Engineer: This site on a bacterial glutaredoxin family protein mixes greasy leucine, methionine and proline side chains with charged glutamate, lysine and arginine. How does a nanobody cover the nonpolar surface without leaving polar groups unpaired?

The target is: MSCEITLYTRGDCCLCEEMKEVVRRVAAEFSLRVSETDIDISDDLRRLYGSEVPVLFINGRKAFKYRVTEEELKKRLLREMDPAARH

The starting nanobody is: QVQLQESGGGLVQAGGSLRLSCAASERIDSMILTGWYRQAPGKEREFVATITSSGFTQYADSVKGRFTISRDNAKNTVYLQMNSLKPEDTAVYYCAAVLFKGYYQEDYWGQGTQVTVSS

The two are predicted to dock like this:
């Protein structure tokens, strides 16, 4: 199973636009899909993540919030793909 | 099905160098990552170094500055240059490759090559 990436964001959010760009570039390099969700579509999502956006989940676990570099994201994804952890 | 074959292991004195090779039966530039792992007696297999299809490299802290992973796409081969070897580097070294088949991750391993570092 490949990595599942979910990014929660909101409108008028400079940090969100920055994280979208990093995630898009890295996910394309690894041929991974990204689910992007605007938290303002749901009261539940606003309550859960309203103070944490942008927040990035990898395989259902919170991995980054606010900012991430391409190098940090690549390292994190490589750890999730680690064949020794699966061996 | 990807076949991986390691070579270059052996006995070396502390402070010495070895270069490991991993020949792949398919193109290494189409794999998400290829790399090296090692297992010492009584320990779990641990990460040493990886290189992605784009050339991004990552190293375990214990080998940074001493080991270098590289590749030769024309030869379908990944290398591990090991310098300043220590007795603690003694282990069986395994080549591994990861690729995706649809949504599924597939992992491939070589048979291993022994590296023994004497003091």
């Amino acid at each position: 199973m490949s990595c599942e990436i979910t990014l929660y964001t909101r409108g008028d959010c400079c940090l969100c636009e920055e994280m979208k760009e990093v995630v898009r570039r890295v996910a394309a390099e690894f041929s991974l899909r990204v689910s992007e969700t605007d938290i303002d579509i749901s009261d539940d999502l606003r309550r859960l993540y309203g103070s944490e956006v942008p927040v990035l989940f990898i395989n259902g676990r919170k991995a980054f919030k606010y900012r991430v570099t391409e190098e940090e994201l690549k390292k994190r994804l490589l750890r999730e793909m680690d064949p020794a952890a699966r061996h | 099905q990807v076949q991986l074959q390691e070579s270059g292991g052996g006995l070396v004195q502390a402070g010495g160098s070895l270069r490991l090779s991993c020949a792949a039966s398919e193109r290494i530039d189409s794999m998400i990552l290829t790399g090296w792992y090692r297992q010492a007696p009584g320990k779990e297999r641990e990460f040493v170094a990886t290189i992605t299809s784009s050339g991004f490299t990552q190293y375990a802290d214990s080998v940074k500055g001493r080991f270098t992973i590289s590749r030769d796409n024309a030869k379908n081969t990944v290398y591990l240059q090991m310098n300043s070897l220590k007795p603690e580097d003694t282990a069986v070294y395994y080549c591994a490759a990861v690729l995706f088949k649809g949504y599924y991750q597939e992992d491939y391993w070589g048979q291993g090559t022994q590296v023994t570092v004497s003091s």

Analyst: Every structure discussed here is a computed model of the complex, so the binding outcomes are predictions and not measurements. Each mutant is compared with the parent sequence, meaning the best design so far.

Engineer: Does changing the binder's Tyr104 to Phe, in CDR3, weaken or strengthen the association?

Analyst: Neither, by prediction, so the parent sequence stays. Tyrosine only grazes target Met1 and Ser2, and phenylalanine grazes Met1, suggesting that the hydroxyl contributes little.

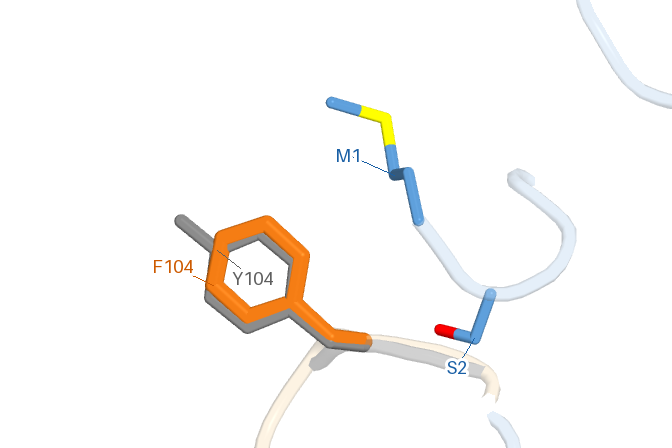
Tyr104 to Phe, with the old side chain gray, the new one orange, and target Met1 and Ser2 blue. Here and below, any dashes link polar atoms that lie close in one sampled model; a bond that most other predictions lack is treated as absent in the text.

Engineer: What is the net effect of changing its neighbor Tyr103 to Gly?

Analyst: Essentially none is predicted, and tyrosine stays. Glycine gives up contact with target Arg33 and a hydrogen bond to Ser2, but keeps the backbone-to-backbone bond with Ser2, which needs no side chain. Binder Ile32 also gains contact with target Met81, perhaps compensating.

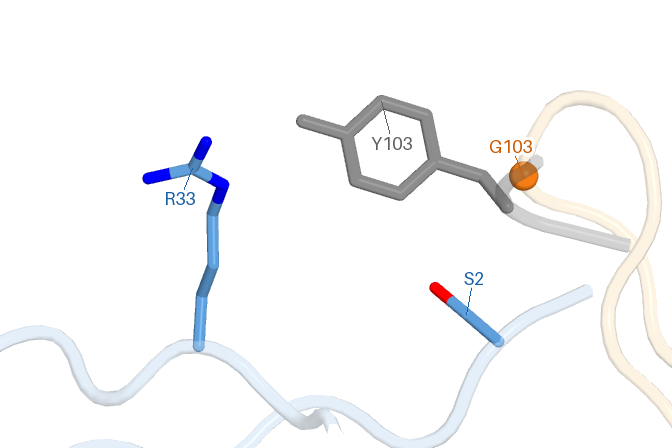
Tyr103 to Gly, with target Ser2 and Arg33.

Engineer: Which way does binding move with Gln105 to Phe, also in CDR3?

Analyst: Sharply downward in the prediction. Glutamine lies against target Met81 and Arg86, hydrogen bonding to the Met81 backbone through its side chain and to Arg86 through its own backbone. The mutant has no reliable pose, but losing the side-chain amide is a plausible cause.

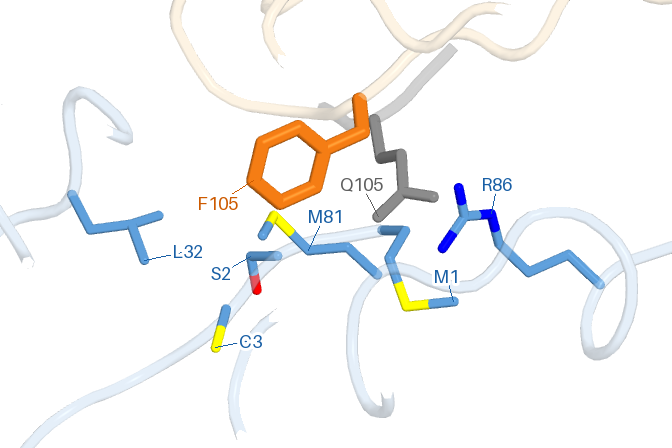
Gln105 to Phe, with target residues including Met81 and Arg86.

Engineer: Does Val98 to Ile, in CDR3, weaken or strengthen the association?

Analyst: It is predicted to weaken it. Valine rests on target Pro83. The mutant cannot be placed with confidence, so crowding by the extra carbon is only an inference.

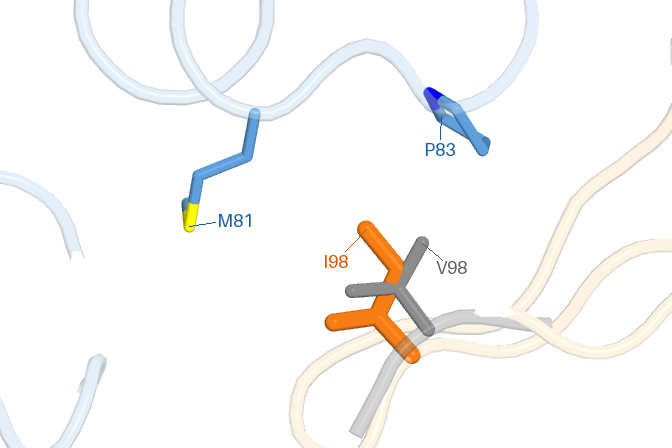
Val98 to Ile, with target Met81 and Pro83.

Engineer: What is the net effect of Phe100 to Ser, in the same loop?

Analyst: A net loss in predicted binding. The ring contacts target Ser2, Leu32 and Met81, whereas serine hydrogen bonds to target Glu72 in a shifted pose. Binder Tyr103 and Gln105 lose their bonds to the target backbone, and binder Gln58 leaves target Lys75. The ring probably helps seat the whole loop.

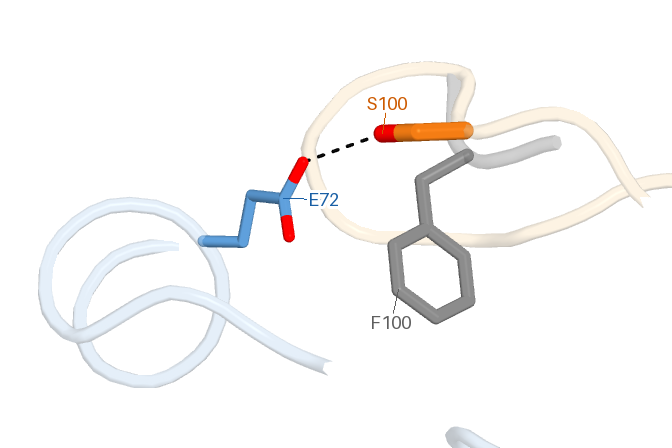
Phe100 to Ser, with target Glu72 and the old binder laid onto the new pose.

Engineer: In which direction does Val98 to Met take binding?

Analyst: Steeply downward, as modelled. No dependable pose emerges, though a long, flexible chain may fit against target Pro83 less neatly than compact valine.

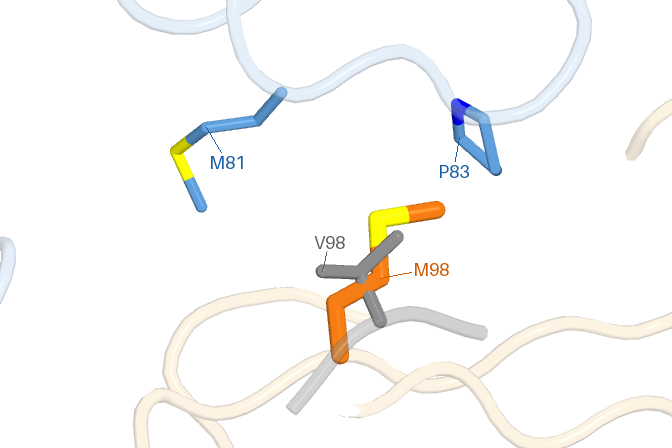
Val98 to Met, with target Met81 and Pro83.

Engineer: Does Asp107 to Ile, in CDR3, loosen or tighten the association?

Analyst: It is expected to loosen it greatly. Aspartate touches target Pro83 and forms a salt bridge with Arg86. The mutant's placement is uncertain, but isoleucine cannot pair with that positive charge, which may explain the loss.

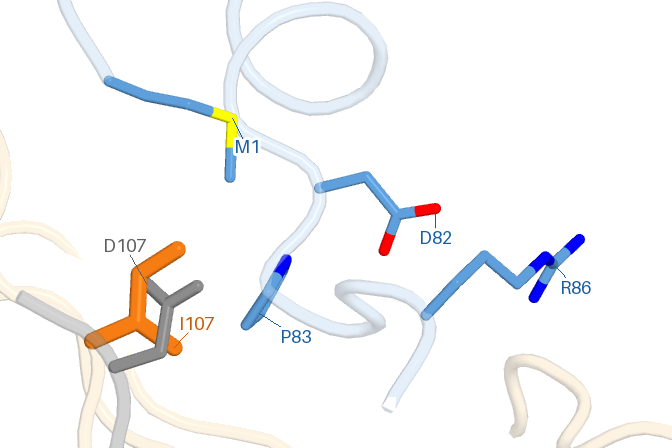
Asp107 to Ile, with target Met1, Asp82, Pro83 and Arg86.

Engineer: What is the net effect of Gln105 to Ile?

Analyst: A large predicted loss, with no trustworthy pose. Like phenylalanine, isoleucine has no side-chain donor for the backbone of target Met81. Similar results from such different shapes suggest that the hydrogen bond matters.

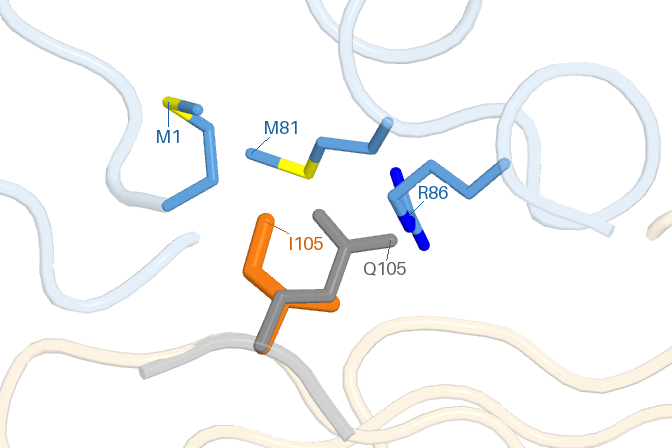
Gln105 to Ile, with target Met1, Met81 and Arg86.

Engineer: Which way does binding go with Val98 to Gln?

Analyst: Far downward, by prediction. The new contacts are uncertain, but glutamine brings both length and polarity to where valine meets the nonpolar ring of target Pro83, and either could hurt.

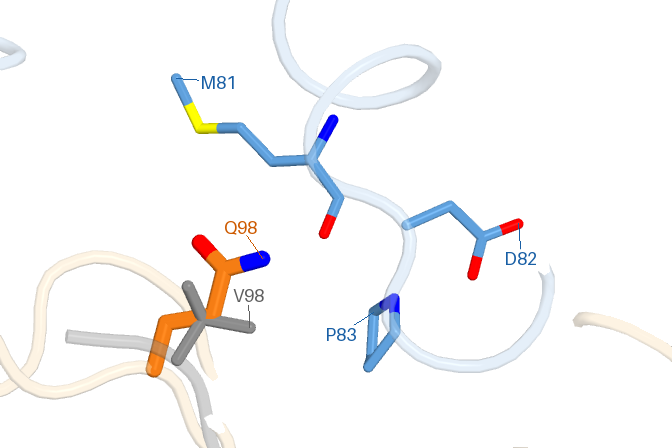
Val98 to Gln, laid onto the earlier design's pose, with target Met81, Asp82 and Pro83.

Engineer: Does Gln58 to Leu, in CDR2, weaken or strengthen the association?

Analyst: It strengthens the predicted association, and this mutant becomes the parent sequence. Both residues contact target Lys75 and Leu78, so the partners alone do not explain the gain. Leucine may better suit Leu78 and the hydrocarbon stem of the lysine.

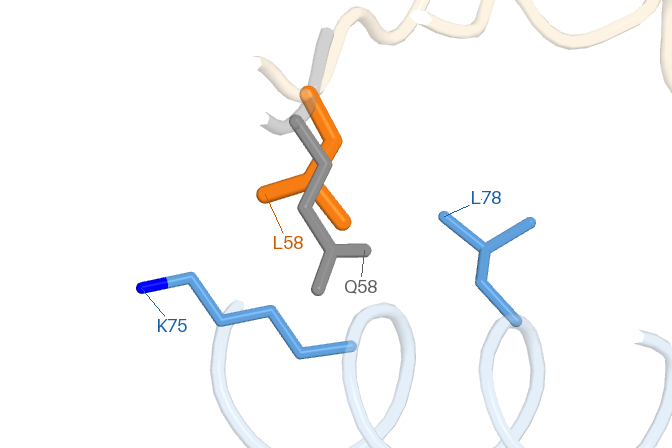
Gln58 to Leu, with target Lys75 and Leu78.

Engineer: What is the net effect of Leu33 to Phe, in CDR1?

Analyst: A net gain in predicted binding, carried forward alongside Leu58. Leucine reaches only target Leu78, while phenylalanine spans Leu78, Met81 and Pro83. Binder Arg45 also picks up target His87. The wider nonpolar coverage seems to outweigh losing the hydrogen bond from binder Tyr37 to target Asp82 and the contact of binder Thr52 with target Phe30.

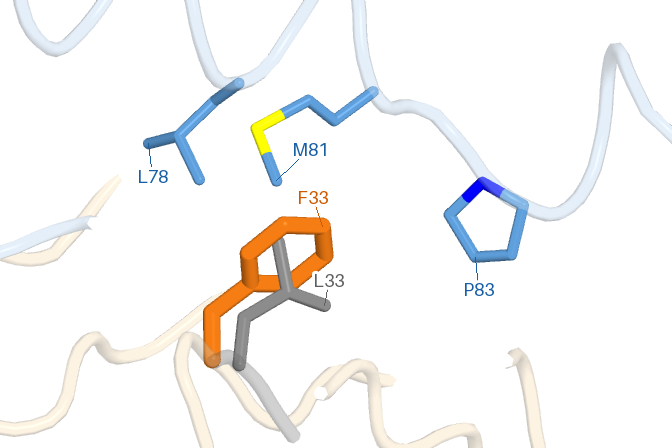
Leu33 to Phe, with target Leu78, Met81 and Pro83.

Engineer: In which direction does Phe56 to Met, in CDR2, move binding?

Analyst: Downward, as computed. In the current parent sequence, the ring lies against target Glu71, Lys74 and Leu78. Methionine keeps Lys74 but trades the others for Glu29 and Phe30. Among other rearrangements, binder Lys64 gains a salt bridge to target Glu71, while binder Thr52 loses its hydrogen bond to target Glu29. The broad ring probably fits this surface better.

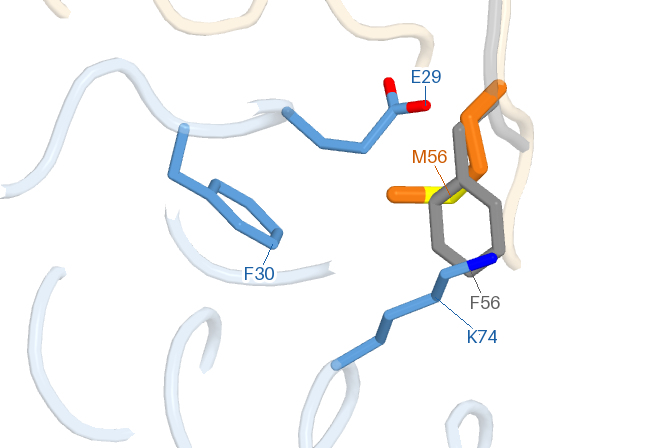
Phe56 to Met, with target Glu29, Phe30 and Lys74 and the old binder laid onto the new pose.

Engineer: Does Ser53 to Arg, also in CDR2, weaken or strengthen the association?

Analyst: It is predicted to strengthen it, and Arg53 joins the parent sequence. Serine hardly reaches target Glu29, whereas arginine hydrogen bonds to the Glu29 backbone and to target Ser31. The backbone of binder Ser54 gains a bond to Glu29 too. Arginine's length apparently brings its donors within range.

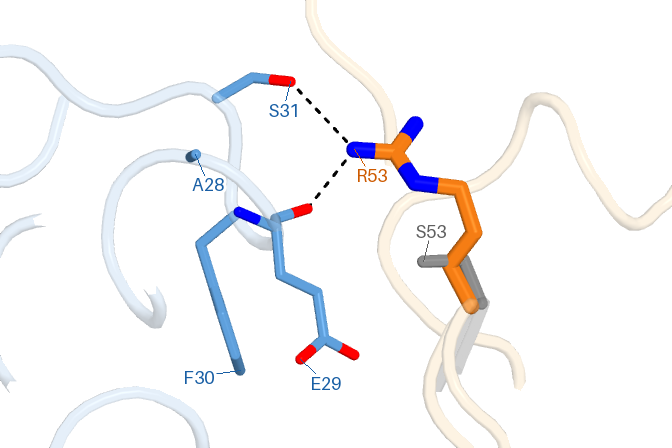
Ser53 to Arg, with target Ala28, Glu29, Phe30 and Ser31.

Engineer: What is the net effect of Val98 to Phe?

Analyst: A large loss in predicted binding. The ring meets target Met81 instead of Pro83, and binder Gln105 loses its packing against Met81 and its backbone bond to target Arg86. Binder Tyr37 regains target Asp82, but the added bulk appears to disturb CDR3.

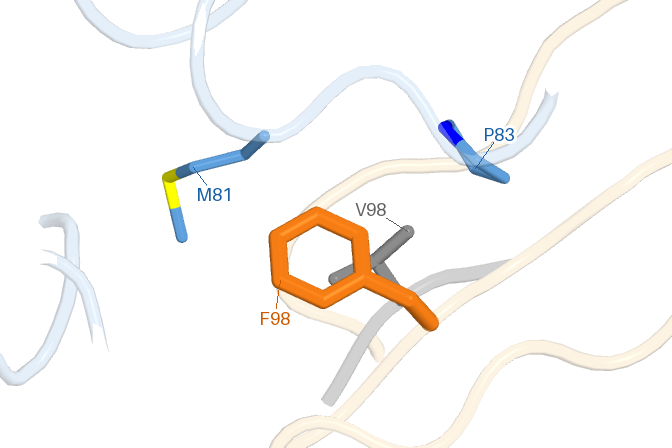
Val98 to Phe, with target Met81 and Pro83.

Engineer: Which way does Arg53 to His take binding?

Analyst: Downward in the model. Histidine only brushes target Glu29. Arginine's hydrogen bonds disappear, as does the backbone bond from binder Ser54 to Glu29, consistent with a need for reach.

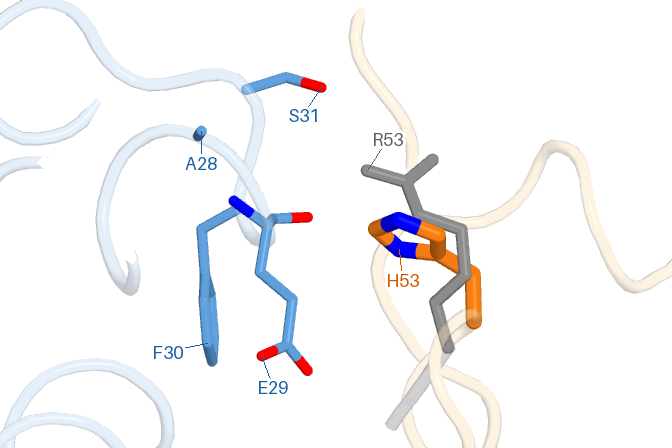
Arg53 to His, with target Ala28, Glu29, Phe30 and Ser31.

Engineer: Does Phe56 to Pro loosen or tighten the association?

Analyst: It is predicted to loosen it greatly. Proline touches only target Glu29. Binder Thr52 leaves target Leu78, and binder Arg53 and Ser54 lose hydrogen bonds to Glu29, although the salt bridge from binder Lys64 to target Glu71 forms. Removing the ring while constraining the backbone may unseat CDR2.

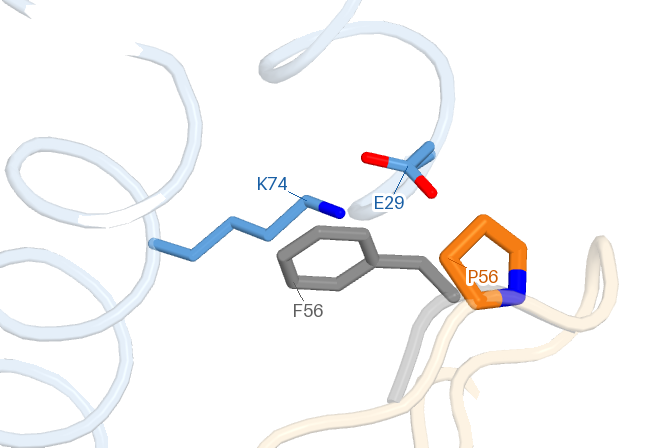
Phe56 to Pro, with target Glu29 and Lys74 and the old binder laid onto the new pose.

Engineer: What is the net effect of Phe33 to Val?

Analyst: A predicted net loss. Valine keeps target Leu78 but misses Met81 and Pro83, and binder Phe100 loses contact with target Ser31. The bond from binder Tyr37 to target Asp82 returns, again seemingly worth less than the ring's coverage.

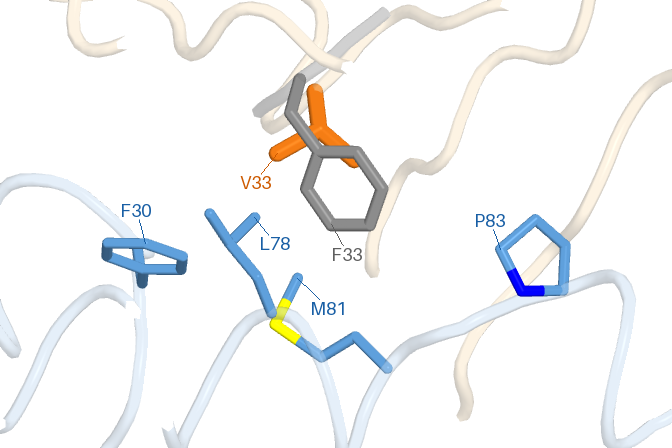
Phe33 to Val, with target Phe30, Leu78, Met81 and Pro83.

Engineer: In which direction does Phe56 to Arg move binding?

Analyst: Sharply downward, by prediction. Arginine gives up the ring's packing, touches target Glu29 and puts a positive charge near target Lys74, where repulsion is likely. As with proline, binder Thr52 leaves target Leu78, and binder Arg53 and Ser54 lose bonds to Glu29.

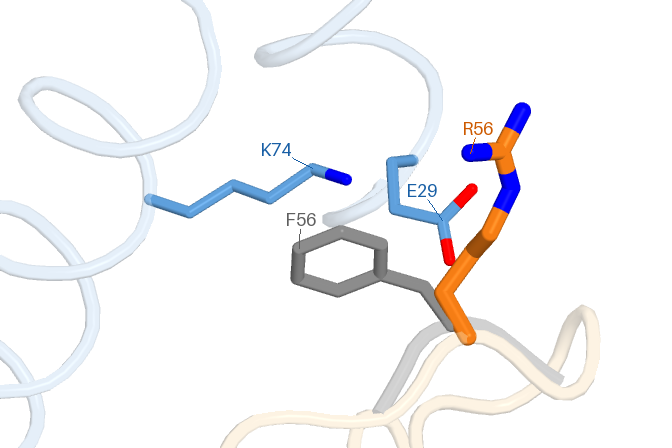
Phe56 to Arg, with target Glu29 and Lys74 and the old binder laid onto the new pose.

Engineer: Which design is best overall?

Analyst: The one combining Gln58 to Leu, Leu33 to Phe and Ser53 to Arg. It is predicted to bind far better than the starting nanobody, and its interface is modelled with confidence.

Its sequence is: QVQLQESGGGLVQAGGSLRLSCAASERIDSMIFTGWYRQAPGKEREFVATITRSGFTLYADSVKGRFTISRDNAKNTVYLQMNSLKPEDTAVYYCAAVLFKGYYQEDYWGQGTQVTVSS

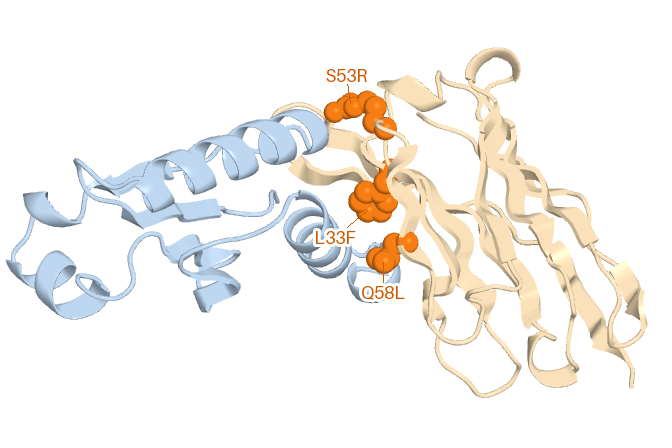
The final complex, with the target pale blue, the binder pale orange and the side chains that differ from the start as orange spheres.

Engineer: What does this target want from a binder?

Analyst: The predictions favor broad nonpolar cover over target Leu78, Met81 and Pro83, supplied by phenylalanines at binder positions 33, 56 and 100, leucine at 58 and compact valine at 98. Around that cover they favor well-matched polar groups: a long donor, Arg53, for target Glu29 and Ser31, the Gln105 amide for the target Met81 backbone, and the Asp107 charge for target Arg86. Binder positions 103 and 104 tolerate the changes tried.

They disfavor enlarging the binder's Val98, replacing its rings at 33, 56 or 100, shortening Arg53, making 105 or 107 nonpolar, and placing a positive charge beside target Lys74.